Side-chain swaps in a minibinder against a ParA family protein

The target, a ParA family protein from the Vibrio harveyi group: MAQIILAIMASKGGVGKSALAKMFHKELTRQGYKVNGKDGDTQQHFNAYMSTQPSFDNPDVTIVDTQGAWTSDNESLIHHIKNDNYKIIVPFKPSDEDLKEALLMAQRLKKMEALNNAVFVVNETYRDFDAEAKSFCDRLRERGLTVSKWQFQDLRAIQRGQNTGKAQKQVQRFLHEQGITHARY

The starting binder, 89 residues long: DKKSRIRLFFQILSLKNQLQRLKKAAKEQLKEIRENYKEVRKNADPDDPEEREPILKRIKENAKQYIRYFRRKMRKVRKQIKEAKKKLQ

Here is the predicted structure of the unmutated complex.
């Protein structure tokens, strides 16, 4: 079976990349996939989480958590994975400042010829359906970007390990939307 | 001599902490895998129950791999604790 590489990237730190990496690893493992994790920052929480998890020789999925802000390490990662089956996941908050950062990320990914493998997803919404968050998603779609129809709620709860059934379902729906998980398991 | 005993004592504490982290991770991960297995089996779709069988096999095989991993890793850590305790005597 062909491996898929999931790289989580953002223009700035503090957007919940490590929490999402943990949630993706936990949910894919729960569904029975063989999942590896790589942390681009040796001091991040994802690396500590992965230290208790097995590593597989023939994984179905490899999750790569990147440094908080965009660096030359992000460019090197893209060059290494471009010939593989990969997706770049770009979380953004529903704010004007974060919209500008998402557009900057899109320009960077376009320059690297990786934008077609990227999906943007709004994060840290206030409620189950957030019309303001949807407006930001629509503004990115009007710019020609691929944006998930799903929203992730409060990543601070995820970071604290307070995984509610809602956060789990949001991750399940996102992974299925992106063709990473089987439609029915 | 005296410094060696102190180093061994802290090594044993570190290994015991590692063992506790592994026990917690094993309990949590295997519980989630078992619960998902039960959920997939229980949520029978009367339209196509045969599609679930490959998913159930995948989950079961993954659980076996996790059981083997945690057993092997904890056995190694327990052996290291035992060896360090012998050196303290």
């Amino acid at each position: 079976m062909a491996q898929i590489i999931l790289a989580i990237m953002a223009s700035k730190g503090g957007v919940g990349k490590s929490a999402l990496a943990k949630m993706f690893h936990k949910e894919l493992t729960r569904q029975g996939y063989k999942v590896n994790g790589k942390d681009g920052d040796t001091q991040q929480h994802f690396n500590a989480y992965m230290s208790t998890q097995p590593s597989f020789d023939n994984p179905d999925v490899t999750i790569v958590d990147t440094q908080g802000a965009w660096t030359s390490d992000n460019e090197s990662l893209i060059h290494h994975i471009k010939n593989d089956n990969y997706k770049i996941i770009v979380p953004f908050k529903p704010s004007d400042e974060d919209l500008k950062e998402a557009l900057l990320m899109a320009q960077r990914l376009k320059k690297m010829e990786a934008l077609n493998n990227a999906v943007f997803v709004v994060n840290e919404t206030y409620r189950d359906f957030d019309a303001e968050a949807k407006s930001f998603c629509d503004r990115l779609r009007e710019r020609g970007l691929t944006v998930s129809k799903w929203q992730f709620q409060d990543l601070r709860a995820i970071q604290r390990g307070q995984n509610t059934g809602k956060a789990q379902k949001q991750v399940q729906r996102f992974l299925h939307e992106q063709g990473i998980t089987h439609a029915r398991y | 001599d005296k410094k060696s005993r102190i180093r061994l004592f802290f090594q044993i504490l570190s290994l015991k902490n590692q063992l506790q982290r592994l026990k917690k991770a094993a309990k949590e991960q295997l519980k989630e895998i078992r619960e998902n297995y039960k959920e997939v089996r229980k949520n029978a779709d009367p339209d196509d129950p045969e599609e679930r069988e490959p998913i159930l096999k995948r989950i079961k095989e993954n659980a076996k791999q996790y059981i083997r991993y945690f057993r092997r890793k904890m056995r190694k850590v327990r052996k290291q604790i035992k060896e360090a305790k012998k050196k303290l005597q």

The target site took in a helix end and loop (T29 to K34), a second stretch (S51 to F56), and the C-terminal region (H176, H182 to Y185). All structures and binding outcomes here were computed, and none was tested experimentally. Each design was built from and compared with the parent sequence, the best so far. Initially this was the starting binder, which could not be placed reliably on the target.

1. The first design modeled was D48A+I59Q, and it appeared to leave binding unaffected. It removed a loop charge and made a helix 2 position polar, but the placement remained uncertain.

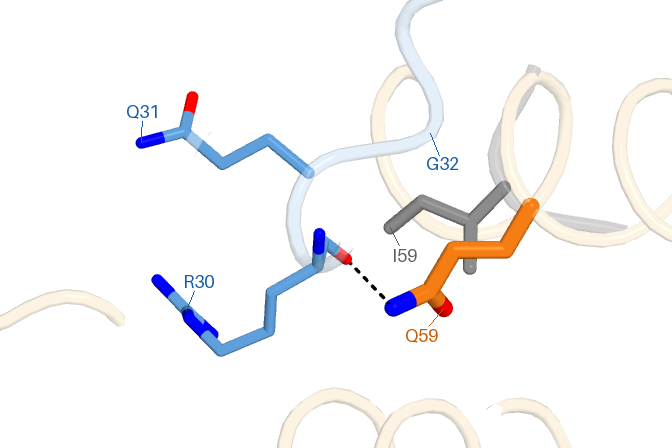
I59Q near target R30, Q31 and G32, with the old side chain gray, the new one orange and target residues blue. Throughout, dashed lines are the polar contacts of just the one model drawn; some don't hold up in repeat predictions, and the text doesn't count them.

2. With I33F+D48E applied, predicted binding stayed flat. An aromatic ring in helix 1 and a longer acid in the loop still gave no dependable pose.

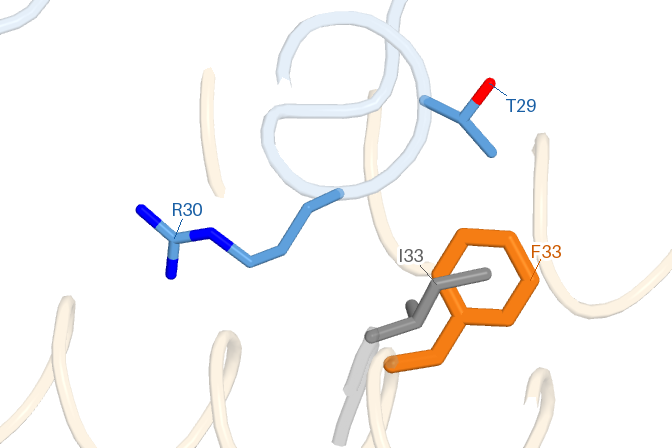
I33F near target T29 and R30.

3. Checked in silico, N36Q+Q65E looked like a downgrade. It lengthened an amide in helix 1 and added a charge to helix 2. With neither binder reliably placed, contacts could not explain the drop.

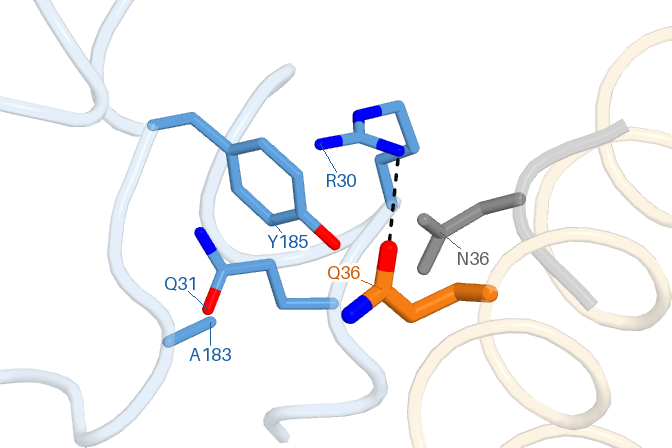
N36Q near target R30, Q31, A183 and Y185.

4. With R58H+Y66Q made, the binder was expected to bind worse. Helix 2 gave up a long cation and a tyrosine ring, but again no trustworthy pose showed why that mattered.

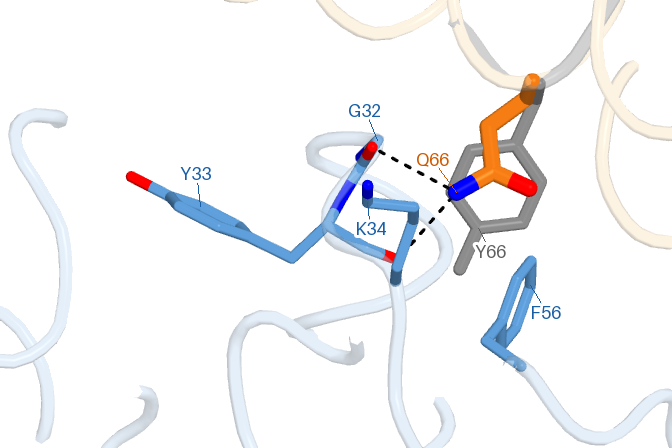
Y66Q near target G32, Y33, K34 and F56, with the old binder laid onto the new pose.

5. According to the structural model, I55T+F70Y increased binding. The binder now had a credible pose, with T55 grazing target Q31 and Y185, and Y70 grazing target T52. Both swaps added a hydroxyl to helix 2, perhaps suiting these polar neighbors, though such light contacts explained little. This became the parent sequence.

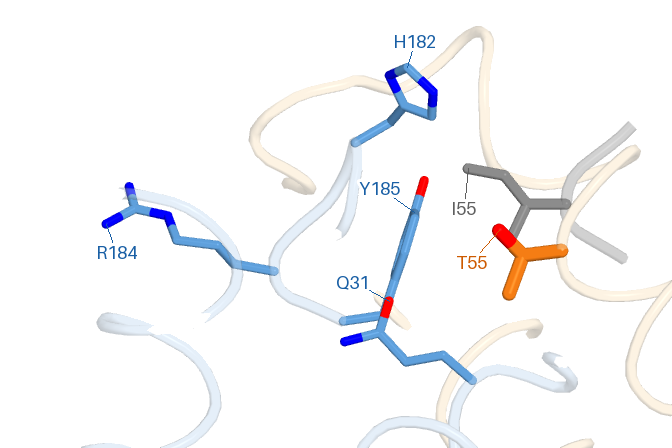
I55T near target Q31, H182, R184 and Y185.

6. As for V40Y+K73L, predicted binding suffered. In helix 1, Y40 kept valine's contact with target Y185 and added A183, while in helix 2, L73 lost lysine's faint touch on target S51. Binder N43 and P46 left Y185, and binder D47 lost its salt bridge to target R184, although binder D45 gained contacts there. The ring may have crowded the neighboring loop.

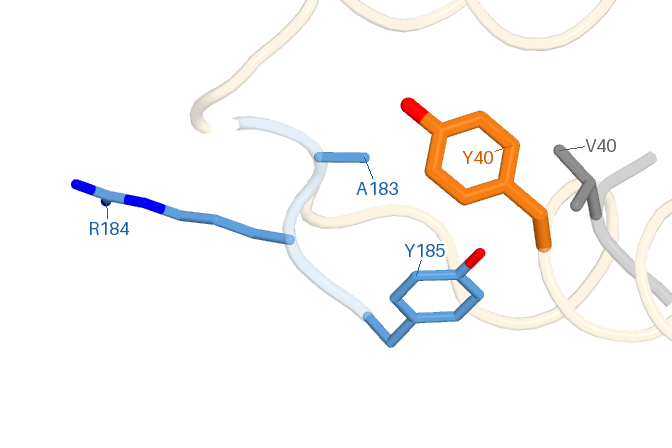
V40Y near target A183, R184 and Y185.

7. Modeling E51V+Q65L appeared to leave binding unchanged. In helix 2, V51 traded target H182 for A183, and L65 added target K34 to glutamine's contact with F56. Helix 1 gained contacts, but binder Y66 lost its hydrogen bond to target Q53, so gains and losses may have canceled. The parent sequence stayed.

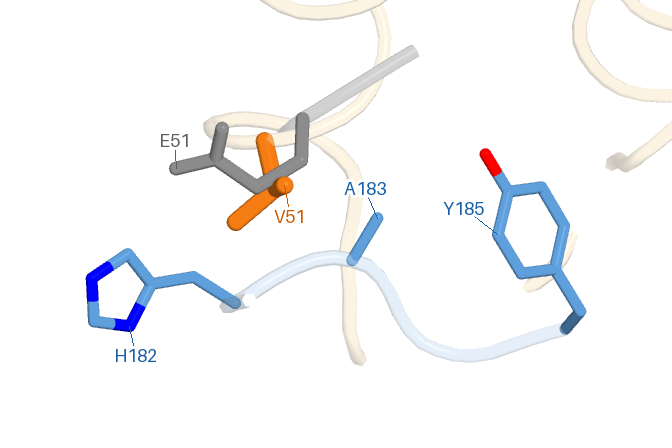
E51V near target H182, A183 and Y185.

8. When K3F+N62L was applied, predicted binding went up. Position 3 made no lasting target contact either way. In helix 2, N62 had met only target G32, whereas L62 nestled among T29, G32, K34 and F56. Burying a nonpolar side chain there was the likelier cause, though it was not tested alone. Both swaps joined the parent sequence.

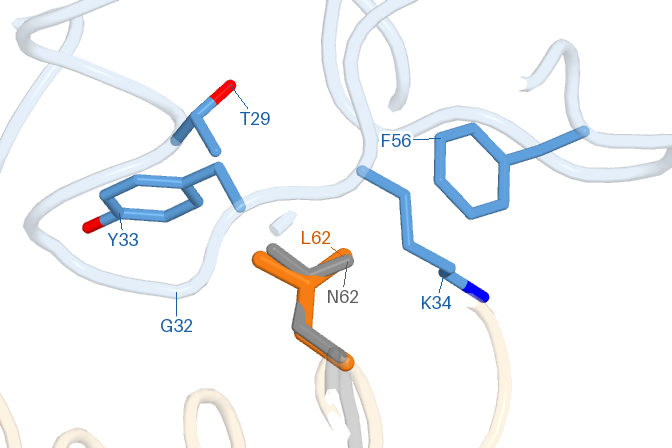
N62L near target T29, G32, Y33, K34 and F56.

9. In silico, D47N+R58K looked like a step down. The neutral N47 lost the binder loop's aspartate salt bridge to target R184. In helix 2, R58 had lain against target G32 and Y33, hydrogen bonding to Y33 and the Q31 backbone; K58 kept only the G32 contact. Lysine retains the charge but lacks arginine's broad, flat array of hydrogen-bond donors.

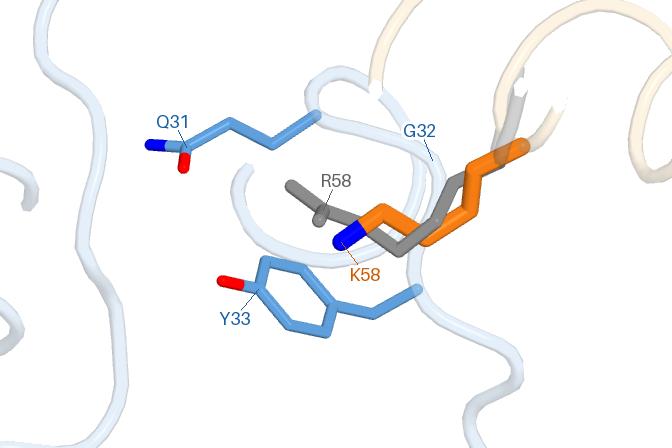
R58K near target Q31, G32 and Y33.

10. Given V40I+Q65L, the binder was predicted to bind better. I40 stayed against target Y185 with an extra carbon, and L65 again added target K34 to F56, plausibly using the lysine's nonpolar stem. New hydrogen bonds joined binder Q29 to target Q53 and the binder's E51 backbone to Y185. Q65L had appeared in the neutral design 7, but with a different partner and parent, so neither swap could take sole credit. This became the parent sequence.

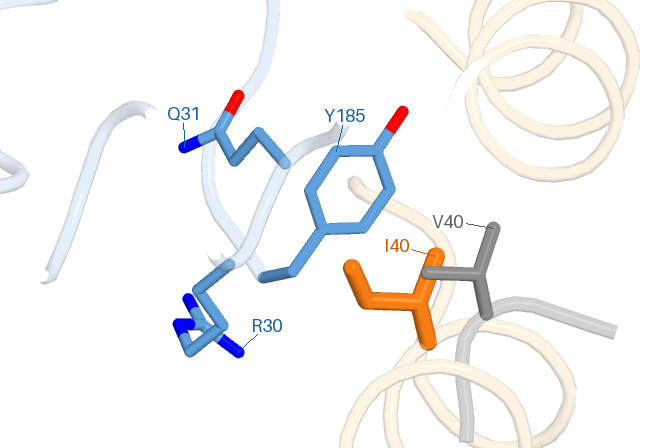
V40I near target R30, Q31 and Y185.

11. According to the model, Q29D+I40M decreased binding sharply. In helix 1, the shorter, charged D29 lost the hydrogen bond to target Q53 and only skimmed T52 and Q53. M40 reached target R30 and Q31 as well as Y185, yet binder D45 lost its salt bridge to R184. Touching more residues evidently did not make up for the polar losses.

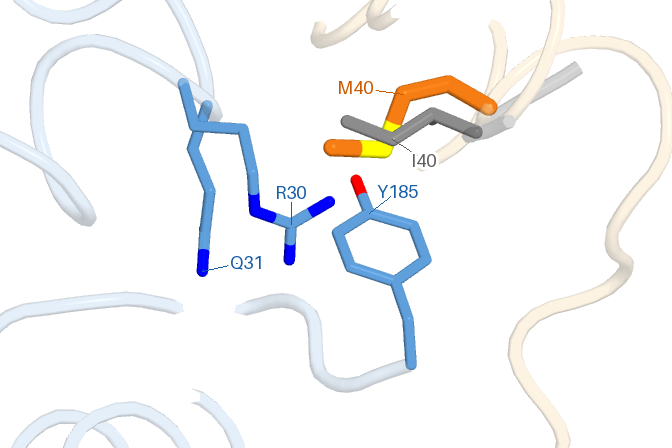
I40M near target R30, Q31 and Y185.

12. In the case of D45Q+L62Y, predicted binding suffered badly. D45 had held target R184 by a salt bridge and a hydrogen bond to its backbone; the uncharged Q45 only brushed it. Y62 kept most of leucine's neighbors but lost target K34. The binder shifted, breaking its E39 salt bridge to target R30 and its I40 contact with Y185. Lost charge, added bulk or both could have been responsible.

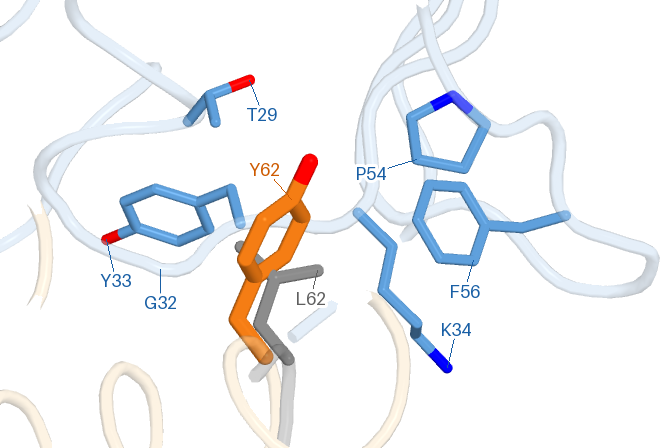
L62Y near target T29, G32, Y33, K34, P54 and F56.

13. The next design modeled, N43S+A44K, appeared to leave binding about the same. Both loop positions had been peripheral: S43 still grazed target Y185, and K44 made no lasting contact. Binder D45 released target R184 while binder D47 gained a hydrogen bond to its backbone, suggesting that one aspartate could cover for the other. The parent sequence was kept.

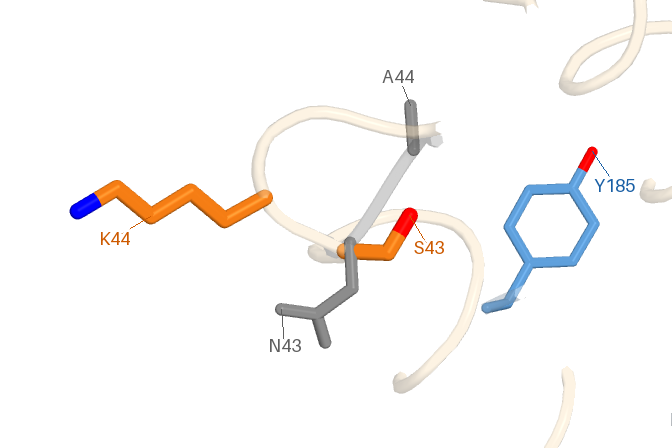
N43S+A44K near target Y185.

14. With Y66L+Y69M applied, predicted binding went down. In helix 2, Y66 had touched target T29 and P54 and hydrogen bonded to Q53; L66 kept only P54. Y69 had covered target T52, Q53 and P54, whereas M69 met P54 and F56. The pose moved and the binder's E39 salt bridge broke. This partly polar patch seemed to prefer tyrosine's ring and hydroxyl.

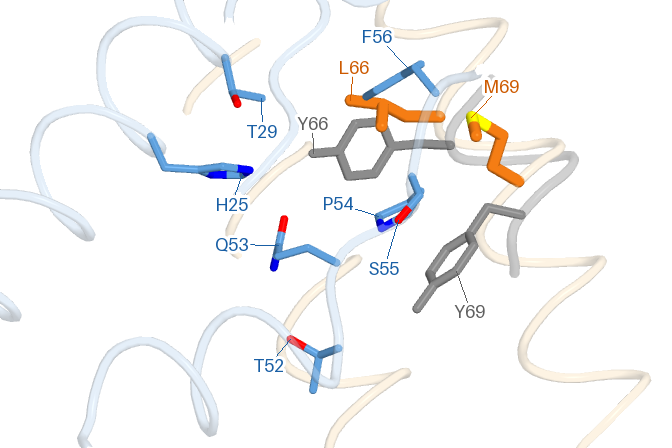
Y66L+Y69M near target T29, T52, Q53, P54 and F56.

15. Checked computationally, R58L+I59E looked like a major downgrade, and the binder could no longer be placed reliably. Leucine could not supply R58's hydrogen bonds to target Q31 and Y33, and glutamate put a charge where I59 had rested against Q31. Either could have unseated helix 2.

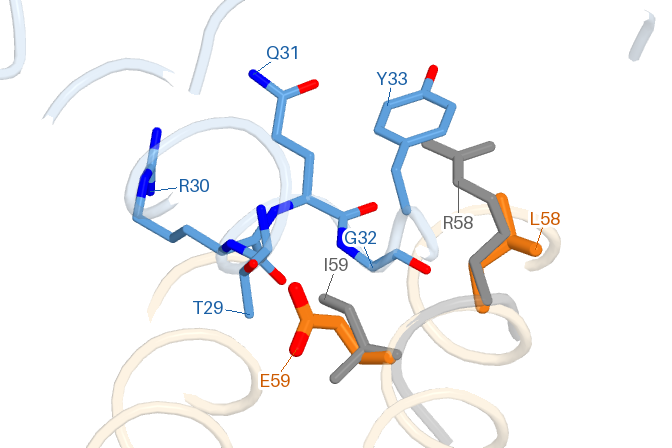
R58L+I59E near target T29 to Y33, with the variant laid onto the earlier design's pose.

16. Once I40L+L65F was made, the binder was expected to bind worse. L40 lost target Y185, and F65 kept target F56 but traded K34 for P54. The pose shifted, costing the binder's E39 salt bridge and D45 contacts with target R184. Leucine and isoleucine are the same size, so any effect at 40 probably came from shape.

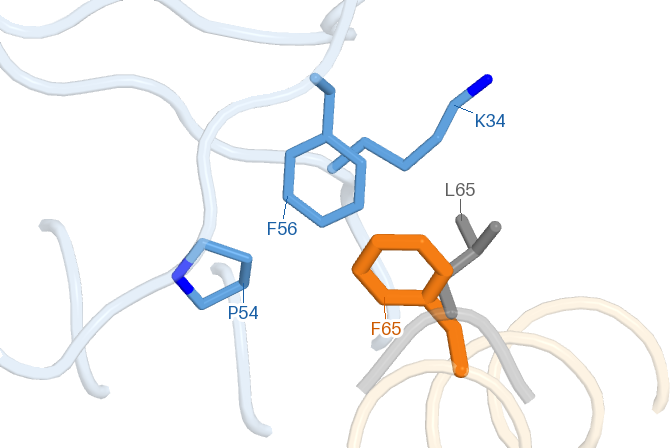
L65F near target K34, P54 and F56.

The best overall was design 10, carrying I55T+F70Y, K3F+N62L and V40I+Q65L. Its predicted binding was far better than that of the starting binder, and its modeled interface was confident.

Its sequence: DKFSRIRLFFQILSLKNQLQRLKKAAKEQLKEIRENYKEIRKNADPDDPEEREPTLKRIKELAKLYIRYYRRKMRKVRKQIKEAKKKLQ

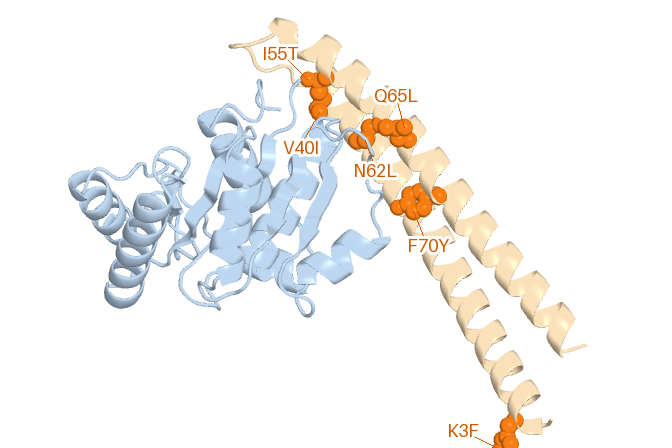
The final complex, with the target pale blue, the binder pale orange and side chains that differ from the start as orange spheres.

The predictions favored a hydrophobic center on helix 2, ringed by polar contacts. Because swaps came in pairs, each preference is an inference. At the center, they favored leucine at binder 62 and 65, against target T29, G32 to K34 and F56. Beside it, they favored arginine at 58 for target Q31 and Y33, isoleucine at 59 for Q31, and tyrosines at 66 and 69 for target T52 to P54.

Around target Y185, the preferred binder residues were the beta-branched I40 and the hydrogen-bonding T55, with the binder backbone at 51 and 52 also bonding to it. Binder Q29 supplied an amide for target Q53, while acids met the target's arginines: E39 for R30, and D45 and D47 for R184.

The predictions argued against aromatics at binder 40, 62 or 65, leucine or methionine at 40, shortening Q29, adding charge at 59, neutralizing D45 or D47, and replacing R58, Y66 or Y69.